# Substitutions in a nanobody against a bacterial Mur ligase-like protein

The target is a bacterial Mur ligase-like protein.

Target sequence: MIRRKLKEIEKMAKGFNLAEEYEEIYIEGISTDSRSIKKGQLFITLIGENFNGHNFLEKAIENGAIATLWAKSEPIPPLDFPIIARCRILQLA

Starting nanobody, numbered sequentially along its chain: DVQLVESGGGLVQPGGSLRLSCAASESIAGVDRLAWYRQGPGEQRELVAVIFRYGNTIYADSVKGRFTISRDNAKNMVYLLMSNLRPEDTAVYYCNRTKYGPWGQGTQVTVSS

Predicted complex (target, then binder):
């Protein structure tokens, strides 16, 4: 299980947009599947031919996500929620 | 404009417990985010805990496992249950939707033997 500060994840992803007050918050694992999110996890959005993970943020939050790693090419939701925007689209094969 | 009034602070010994309350002037049922912050002597105000509309919670690492944030939408209340209190938890505690204010007077928690 990954236990990382959001600030570290932002650096590793070469990301931005993380509000300063969330920098010292730890996530307790990651998931790319909004339906299987466990409490405390980071939701990582993926895009495939017929699938866009960015459409499932609300479901991920409902299931226990506390942060998301989000493609900068997608509209960043105006939520006061930990969102790390990244330059690279992660795709589902 | 939702006004938030903190209460429930006090003087406790190390290892003790307190429950802080935050009374809202209007319905909080549709409020996406409510949080507790604290400011210790000579320190910057820091995030302690957040509760989102769906019940997800975030805690500062220093309080995780000891503090529990909750909300009661029917009573328009937000709570912070603090257990196993330590001297470093001494601070004025504030309830707010965001870090930008406006801030209430807060409620003082002092942990001292």
């Amino acid at each position: 299980m990954i236990r990382r500060k959001l600030k570290e994840i932002e650096k590793m992803a070469k990301g931005f947009n993380l509000a300063e007050e969330y920098e010292e918050i730890y996530i307790e694992g990651i998931s790319t599947d909004s339906r299987s999110i466990k409490k405390g996890q980071l939701f990582i959005t993926l895009i495939g031919e017929n699938f866009n993970g960015h459409n499932f943020l609300e479901k991920a939050i409902e299931n226990g996500a506390i942060a998301t790693l989000w493609a900068k090419s997608e509209p960043i939701p105006p939520l006061d929620f930990p969102i790390i925007a990244r330059c690279r689209i992660l795709q589902l094969a | 404009d939702v006004q938030l009034v903190e209460s429930g602070g006090g003087l406790v010994q190390p290892g003790g417990s307190l429950r802080l309350s935050c009374a809202a002037s209007e319905s909080i049922a549709g409020v996406d985010r409510l949080a507790w912050y604290r400011q210790g002597p000579g320190e910057q105000r820091e995030l302690v805990a957040v509760i989102f509309r769906y019940g997800n919670t975030i805690y500062a690492d220093s309080v995780k496992g000891r503090f529990t944030i909750s909300r009661d939408n029917a009573k328009n209340m937000v709570y912070l249950l603090m257990s196993n209190l330590r001297p470093e938890d001494t601070a004025v505690y504030y309830c707010n939707r965001t870090k930008y204010g406006p801030w209430g007077q807060g409620t003082q928690v002092t942990v001292s033997s």

All structures and binding outcomes here are computed predictions rather than measurements.

## Candidate 1

The first substitution is isoleucine 58 to threonine in the binder's CDR2, where Ile58 nestles against target Ile25, Ile66 and Pro82. The modelled interaction gets much weaker, and the starting design remains the current lead. No reliable pose emerges, probably because threonine is too small and polar for this hydrophobic patch.

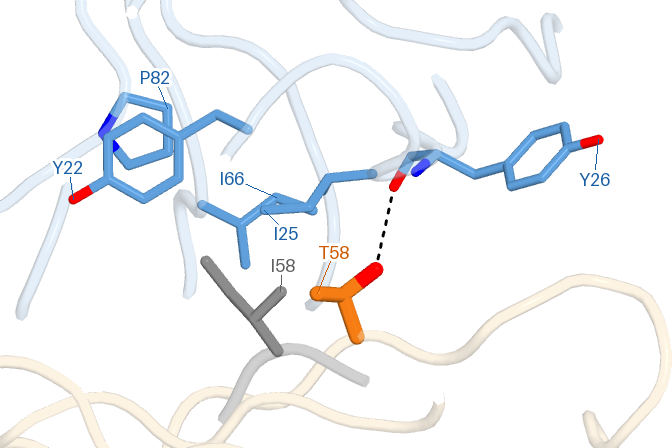
Isoleucine 58 to threonine near target Ile25, Ile66 and Pro82, with the old side chain gray, the new one orange and target residues blue. These views use one predicted model apiece and draw its polar contacts as dashes; the text goes by what most predictions agree on, which may be fewer bonds.

## Candidate 2

This candidate combines tyrosine 54 to isoleucine, asparagine 56 to serine and threonine 98 to isoleucine. Tyr54 hydrogen-bonds to target Glu58 and touches Glu62, Asn56 meets target Gly64 and the Ala65 backbone, and Thr98 grazes target Asp80. The calculation strongly disfavors the combination. With no dependable pose, the blame cannot be assigned.

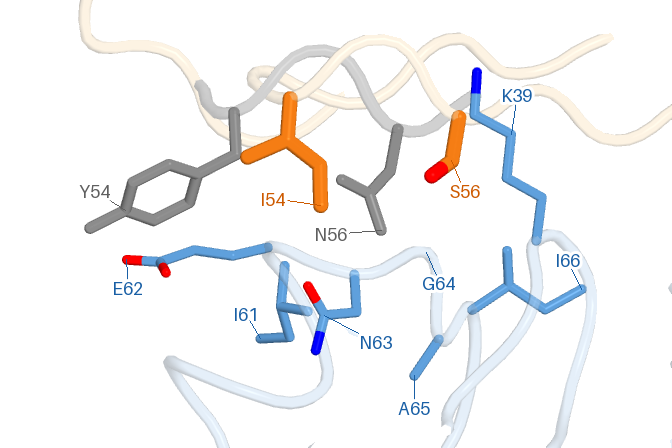
Tyrosine 54 to isoleucine and asparagine 56 to serine, near target Glu62, Gly64 and Ala65.

## Candidate 3

Next come arginine 33 to histidine, arginine 53 to glycine and tyrosine 59 to valine. Arg33, in CDR1, forms salt bridges with target Glu21 and Asp80 and a hydrogen bond with Tyr22. Arg53 pairs with target Glu58, while Tyr59 brushes target Ile25. The candidate underperforms badly in silico and cannot be placed reliably. Losing positive charges that face acidic residues is a plausible cause.

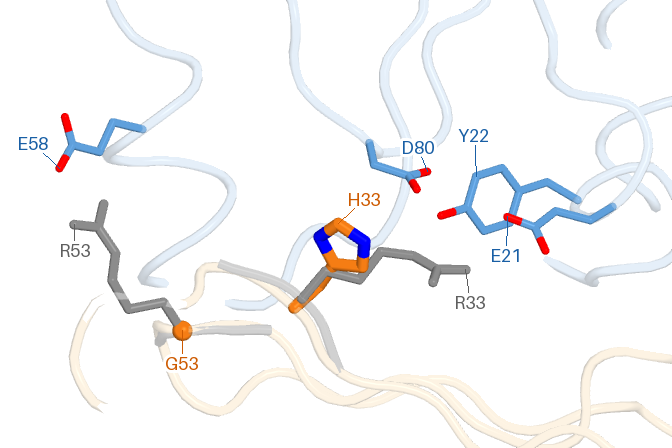
Arginine 33 to histidine and arginine 53 to glycine, overlaid on the earlier pose with target Glu21, Glu58 and Asp80.

## Candidate 4

CDR3 changes threonine 98 to glycine, lysine 99 to serine and tyrosine 100 to lysine. Thr98 skims target Asp80, Lys99 rests on target Glu21, and Tyr100 has no lasting contact. The predicted effect is neutral, so the substitutions are dropped. Ser99 scarcely reaches Glu21, Gly98 and Lys100 find no steady partner, and binder Tyr54 gains contact with target Ile61. This stretch seems to contribute little.

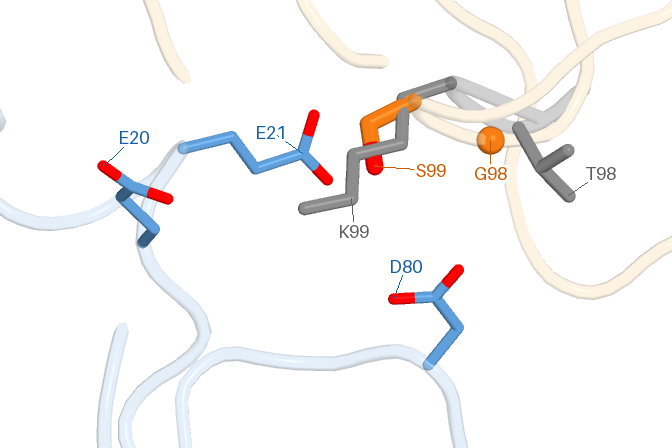
Lysine 99 to serine and threonine 98 to glycine, near target Glu20, Glu21 and Asp80.

## Candidate 5

Threonine 57 to serine alters a CDR2 residue that only brushes target Ile66. By the score, the candidate is about level with the current lead, which stays. Serine keeps the same faint contact, suggesting that threonine's methyl group matters little.

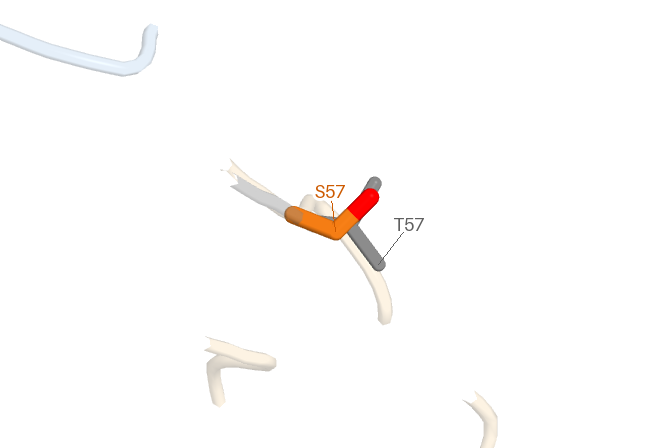
Threonine 57 to serine, with no target residue near enough to draw.

## Candidate 6

Tyrosine 54 to leucine replaces the ring that lies against target Glu58 and Glu62 and hydrogen-bonds to Glu58. The calculation favors it, and it becomes the current lead. Leu54 only grazes target Ile61. Elsewhere, binder Phe52 gains contact with target Asp80 and binder Lys99 a salt bridge with target Glu20, while binder Asn56 loses its backbone hydrogen bond. A smaller nonpolar residue may let the binder settle better against this helix.

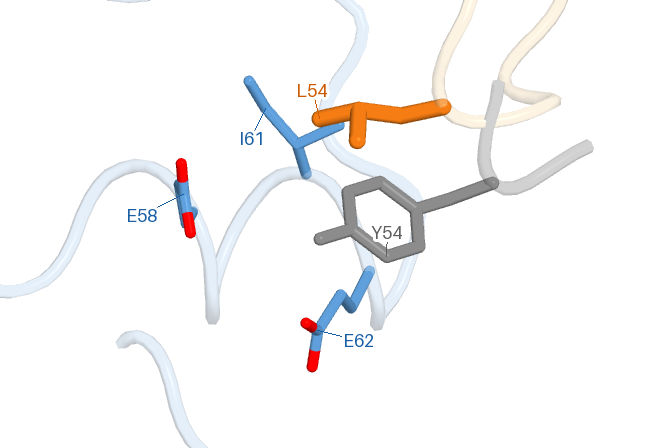
Tyrosine 54 to leucine beside target Glu58, Ile61 and Glu62.

## Candidate 7

Asparagine 56 to phenylalanine changes a residue now resting on target Ile61. The predicted effect is strongly negative. No trustworthy pose results, perhaps because the ring is too bulky for this spot.

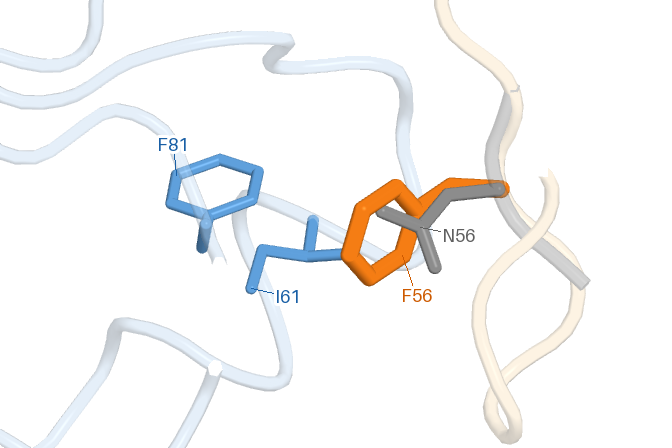
Asparagine 56 to phenylalanine near target Ile61 and Phe81.

## Candidate 8

CDR1 changes aspartate 32 to tryptophan and arginine 33 to lysine. Asp32 has no steady contact, whereas Arg33 engages target Glu21, Tyr22 and Asp80. The modelled interaction gets stronger, and both substitutions carry forward.

Lys33 keeps arginine's contacts. Trp32 lies against target Ile61, Leu79 and Asp80 and hydrogen-bonds to the Asp80 backbone. Binder Leu54 gains contact with target Glu62, while binder Phe52 loses Asp80. Covering hydrophobic surface with the indole ring is a likely benefit, though this candidate cannot separate the two substitutions.

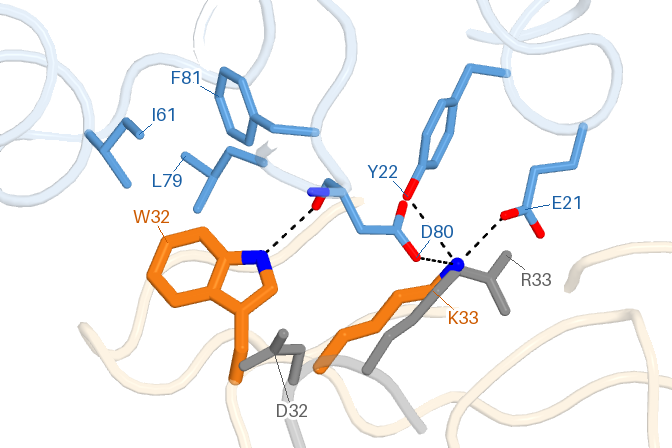
Aspartate 32 to tryptophan and arginine 33 to lysine, near target Glu21, Ile61, Leu79 and Asp80.

## Candidate 9

Lysine 33 to glutamate accompanies leucine 54 to tyrosine. Lys33 bridges target Glu21 and Asp80, and Leu54 touches target Ile61 and Glu62. The pair is far inferior by the score and gives no reliable pose. A carboxylate between two acidic residues is probably repelled, and tyrosine is already the less favored choice at 54.

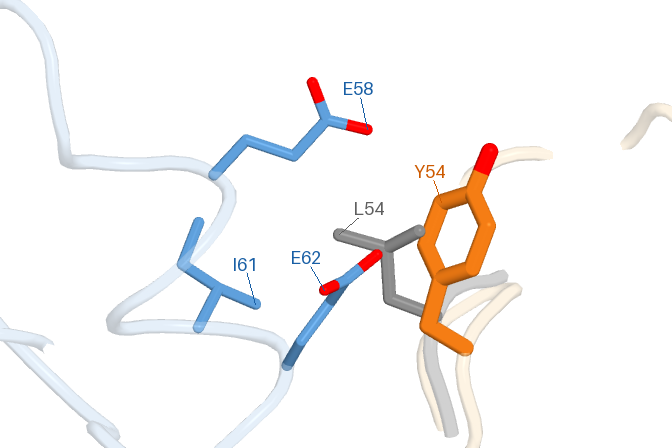
Leucine 54 to tyrosine, overlaid on the earlier pose with target Glu58, Ile61 and Glu62.

## Candidate 10

The substitutions are lysine 33 to histidine, phenylalanine 52 to isoleucine and isoleucine 58 to leucine. Lys33 pairs with target Glu21 and Asp80, Phe52 in CDR2 leans on target Phe81, and Ile58 covers target Ile25, Ile66 and Pro82. In silico, the candidate underperforms by a wide margin. Its placement is uncertain, and lost charge, lost aromatic contact or altered shape could each be responsible.

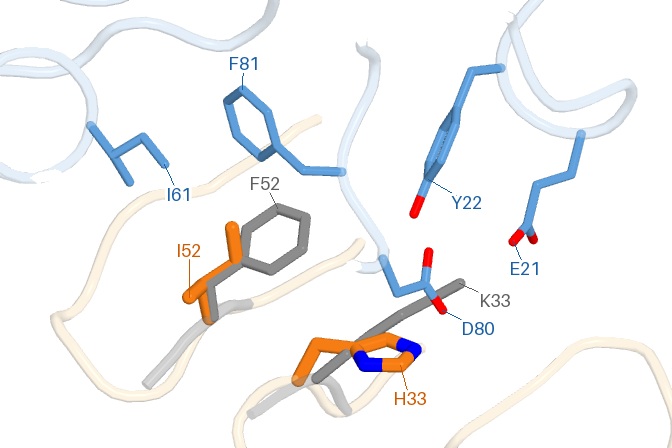
Lysine 33 to histidine and phenylalanine 52 to isoleucine, overlaid on the earlier pose with target Glu21, Asp80 and Phe81.

## Candidate 11

Tryptophan 32 to proline replaces the ring touching target Ile61, Leu79 and Asp80. The modelled interaction gets weaker. Pro32 makes no lasting contact, and binder Leu54 loses target Ile61 and Glu62, although binder Phe52 regains Asp80. This supports a role for the indole, but proline may also distort the loop.

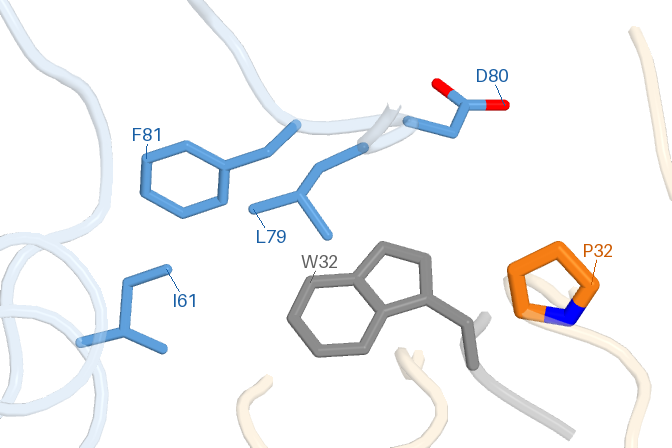
Tryptophan 32 to proline near target Ile61, Leu79, Asp80 and Phe81.

## Candidate 12

Phenylalanine 52 to leucine comes with asparagine 56 to glycine. Phe52 meets target Phe81, while Asn56 touches target Ile61 and again hydrogen-bonds to the Ala65 backbone. The pair is heavily disfavored by the calculation, with no dependable pose. Leucine may be a poor substitute for ring-to-ring contact, and glycine may loosen CDR2.

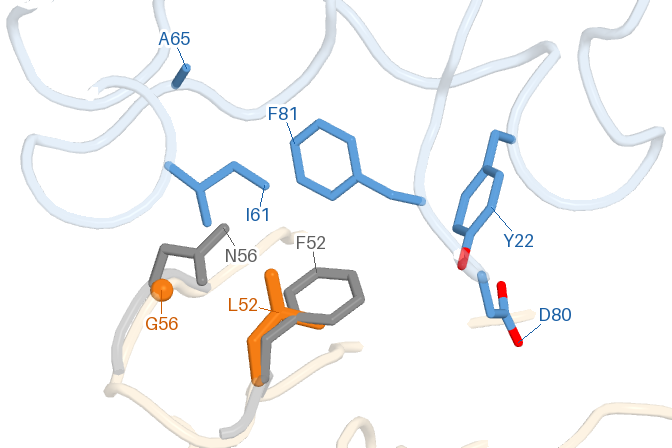
Phenylalanine 52 to leucine and asparagine 56 to glycine, overlaid on the earlier pose with target Ile61, Ala65 and Phe81.

## Candidate 13

This candidate combines asparagine 56 to serine, tyrosine 100 to asparagine and glycine 101 to alanine. Of the three, only Asn56 steadily contacts the target, at Ile61 and the Ala65 backbone. The candidate outperforms the current lead in silico and replaces it.

Ser56 keeps those contacts and adds target Gly64, while Asn100 and Ala101 have no steady partner. Binder Leu54 gains target Glu58, and binder Lys99 no longer rests on target Glu21. Serine may fit closer to the target loop, but the CDR3 substitutions could also act indirectly.

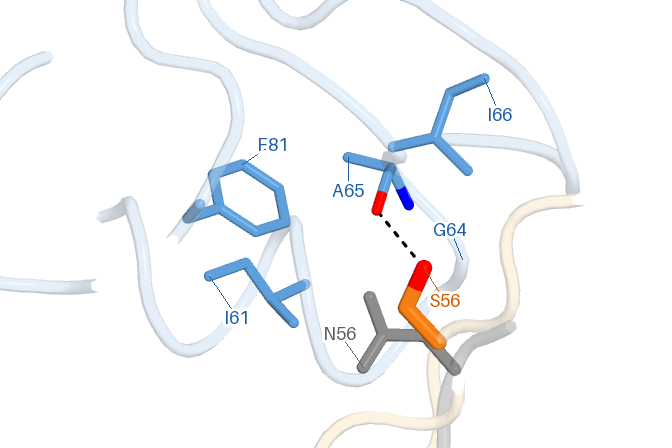
Asparagine 56 to serine near target Ile61, Gly64 and Ala65.

## Candidate 14

Leucine 54 to arginine changes the residue lying across target Glu58, Ile61 and Glu62. The predicted effect is negative. Arg54 forms salt bridges with both glutamates and still touches Ile61, so the contacts do not explain the result. Such bridges may fail to repay the cost of desolvating and ordering a long charged side chain.

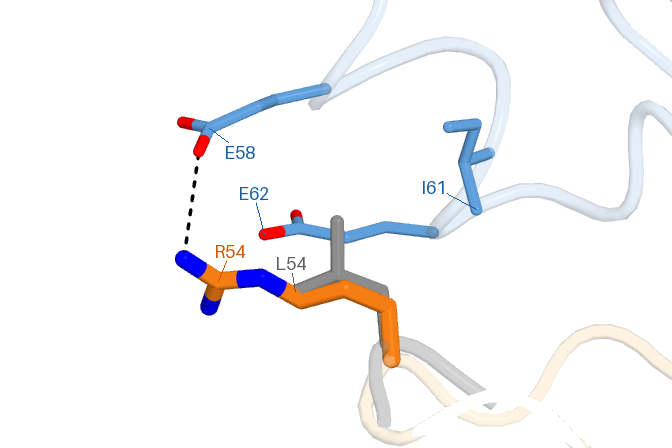
Leucine 54 to arginine beside target Glu58, Ile61 and Glu62.

## Candidate 15

Lysine 33 to arginine is paired with valine 50 to alanine. Lys33 engages target Glu21, Tyr22 and Asp80, and Val50 just reaches Tyr22. By the score the candidate is greatly inferior, and no reliable pose emerges. The starting design accommodates Arg33, so alanine may undermine neighboring binder side chains, or arginine may fit poorly beside binder Trp32.

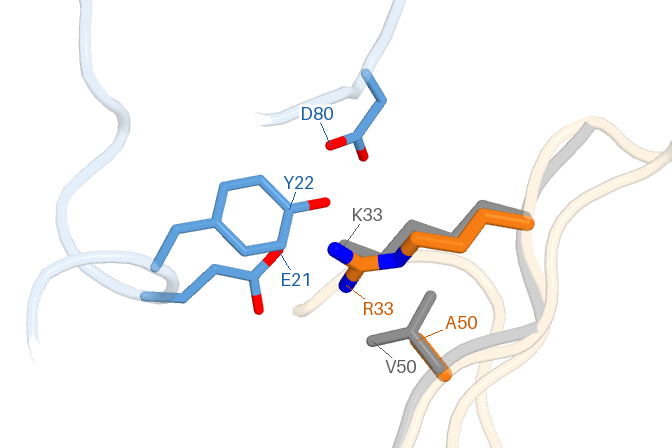
Lysine 33 to arginine and valine 50 to alanine, overlaid on the earlier pose with target Glu21, Tyr22 and Asp80.

## Candidate 16

Here the substitutions are tryptophan 32 to leucine, lysine 33 to arginine and threonine 98 to arginine. Trp32 now covers target Ile61, Leu79, Asp80 and Phe81, Lys33 bridges target Glu21 and Asp80, and Thr98 skims Asp80. The modelled interaction gets far weaker. Leu32 reaches only Leu79, Arg33 lacks the Asp80 salt bridge, and Arg98 remains peripheral. The losses in CDR1 are the likeliest explanation.

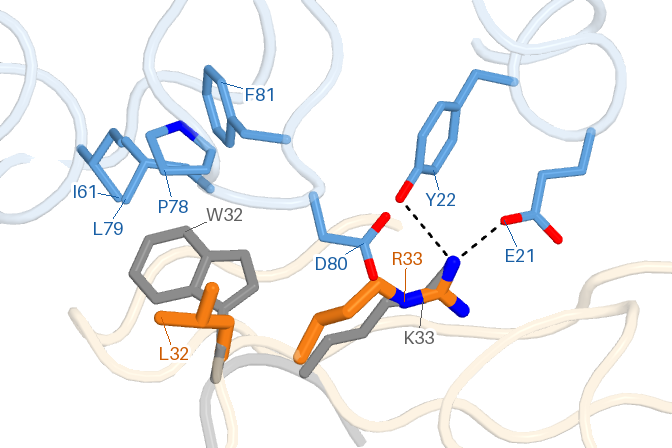
Tryptophan 32 to leucine and lysine 33 to arginine, near target Glu21, Leu79, Asp80 and Phe81.

## Candidate 17

Serine 56 to asparagine joins threonine 98 to aspartate. Ser56 contacts target Ile61, Gly64 and the Ala65 backbone, and Thr98 grazes target Asp80. The calculation disfavors the pair. Contacts are unchanged and offer no explanation, though asparagine may fit less well, or Asp80 may repel the new aspartate.

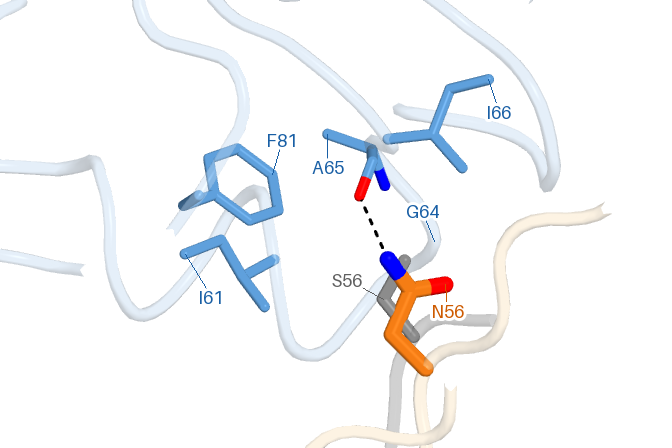
Serine 56 to asparagine near target Ile61, Gly64 and Ala65.

## Candidate 18

Phenylalanine 52 to threonine replaces the ring that meets target Phe81. The predicted effect is large and negative, and the binder cannot be placed reliably. This lone substitution shows that the position matters to the prediction, probably through contact between the aromatic rings.

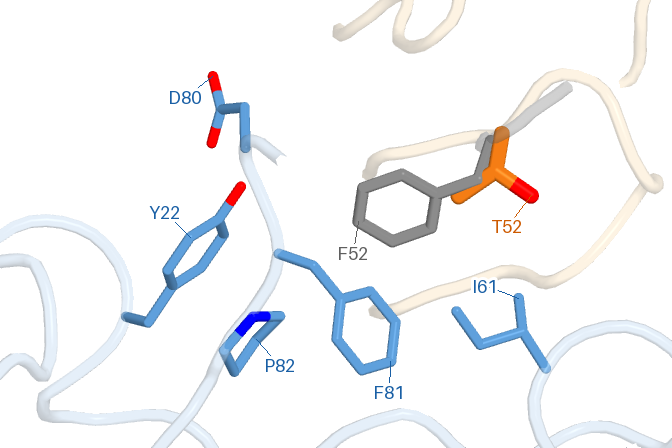
Phenylalanine 52 to threonine, overlaid on the earlier pose with target Tyr22, Asp80 and Phe81.

## Candidate 19

Phenylalanine 52 to tyrosine accompanies isoleucine 58 to tyrosine. Phe52 touches target Phe81, and Ile58 sits on target Ile25, Ile66 and Pro82. The candidate underperforms severely in silico, with no trustworthy pose. A buried hydroxyl at 52, excess bulk at 58, or both may be responsible.

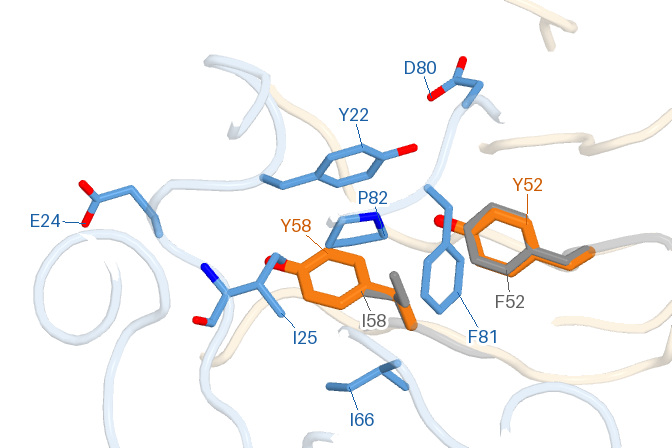
Phenylalanine 52 to tyrosine and isoleucine 58 to tyrosine, overlaid on the earlier pose with target Ile25, Ile66, Phe81 and Pro82.

## What the target wants from a binder

Candidate 13 is the best design overall, far superior to the start by the score, and its interface is predicted with confidence. It carries Trp32, Lys33, Leu54, Ser56, Asn100 and Ala101.

Final sequence: DVQLVESGGGLVQPGGSLRLSCAASESIAGVWKLAWYRQGPGEQRELVAVIFRLGSTIYADSVKGRFTISRDNAKNMVYLLMSNLRPEDTAVYYCNRTKNAPWGQGTQVTVSS

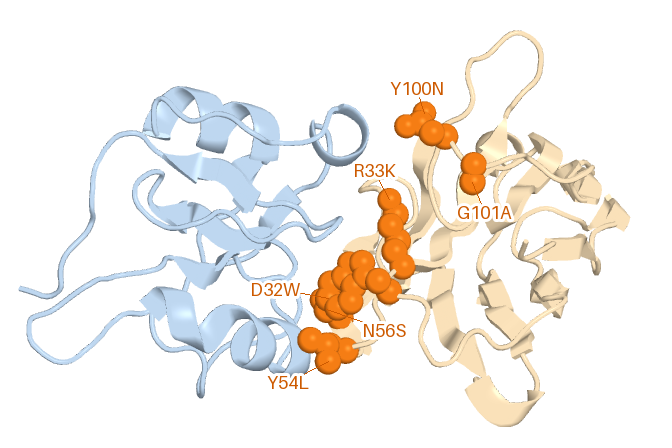
The final complex, with the target pale blue, the binder pale orange and side chains that differ from the start as orange spheres.

The predictions favor closely fitted hydrophobic residues: phenylalanine at binder position 52 against target Phe81, isoleucine at 58 on target Ile25, Ile66 and Pro82, and tryptophan at 32 across target Ile61 and Leu79 to Phe81. They also favor a positive residue at 33, lysine in the best design, between target Glu21 and Asp80. Leucine suits 54 despite the nearby target glutamates, and a small polar residue at 56 can hydrogen-bond to the backbone of target Ala65.

Framework contacts persist but are untested: binder Tyr37, Leu47, Asp61 and Lys64 meet target Glu21, Tyr22, Arg3 and Glu28, respectively. CDR3 appears peripheral.

On the binder, the predictions disfavor threonine at 52 or 58, proline at 32, tyrosine or arginine at 54, and phenylalanine at 56. Combined substitutions also suggest, less firmly, keeping Val50 and avoiding loss or reversal of the charge at 33.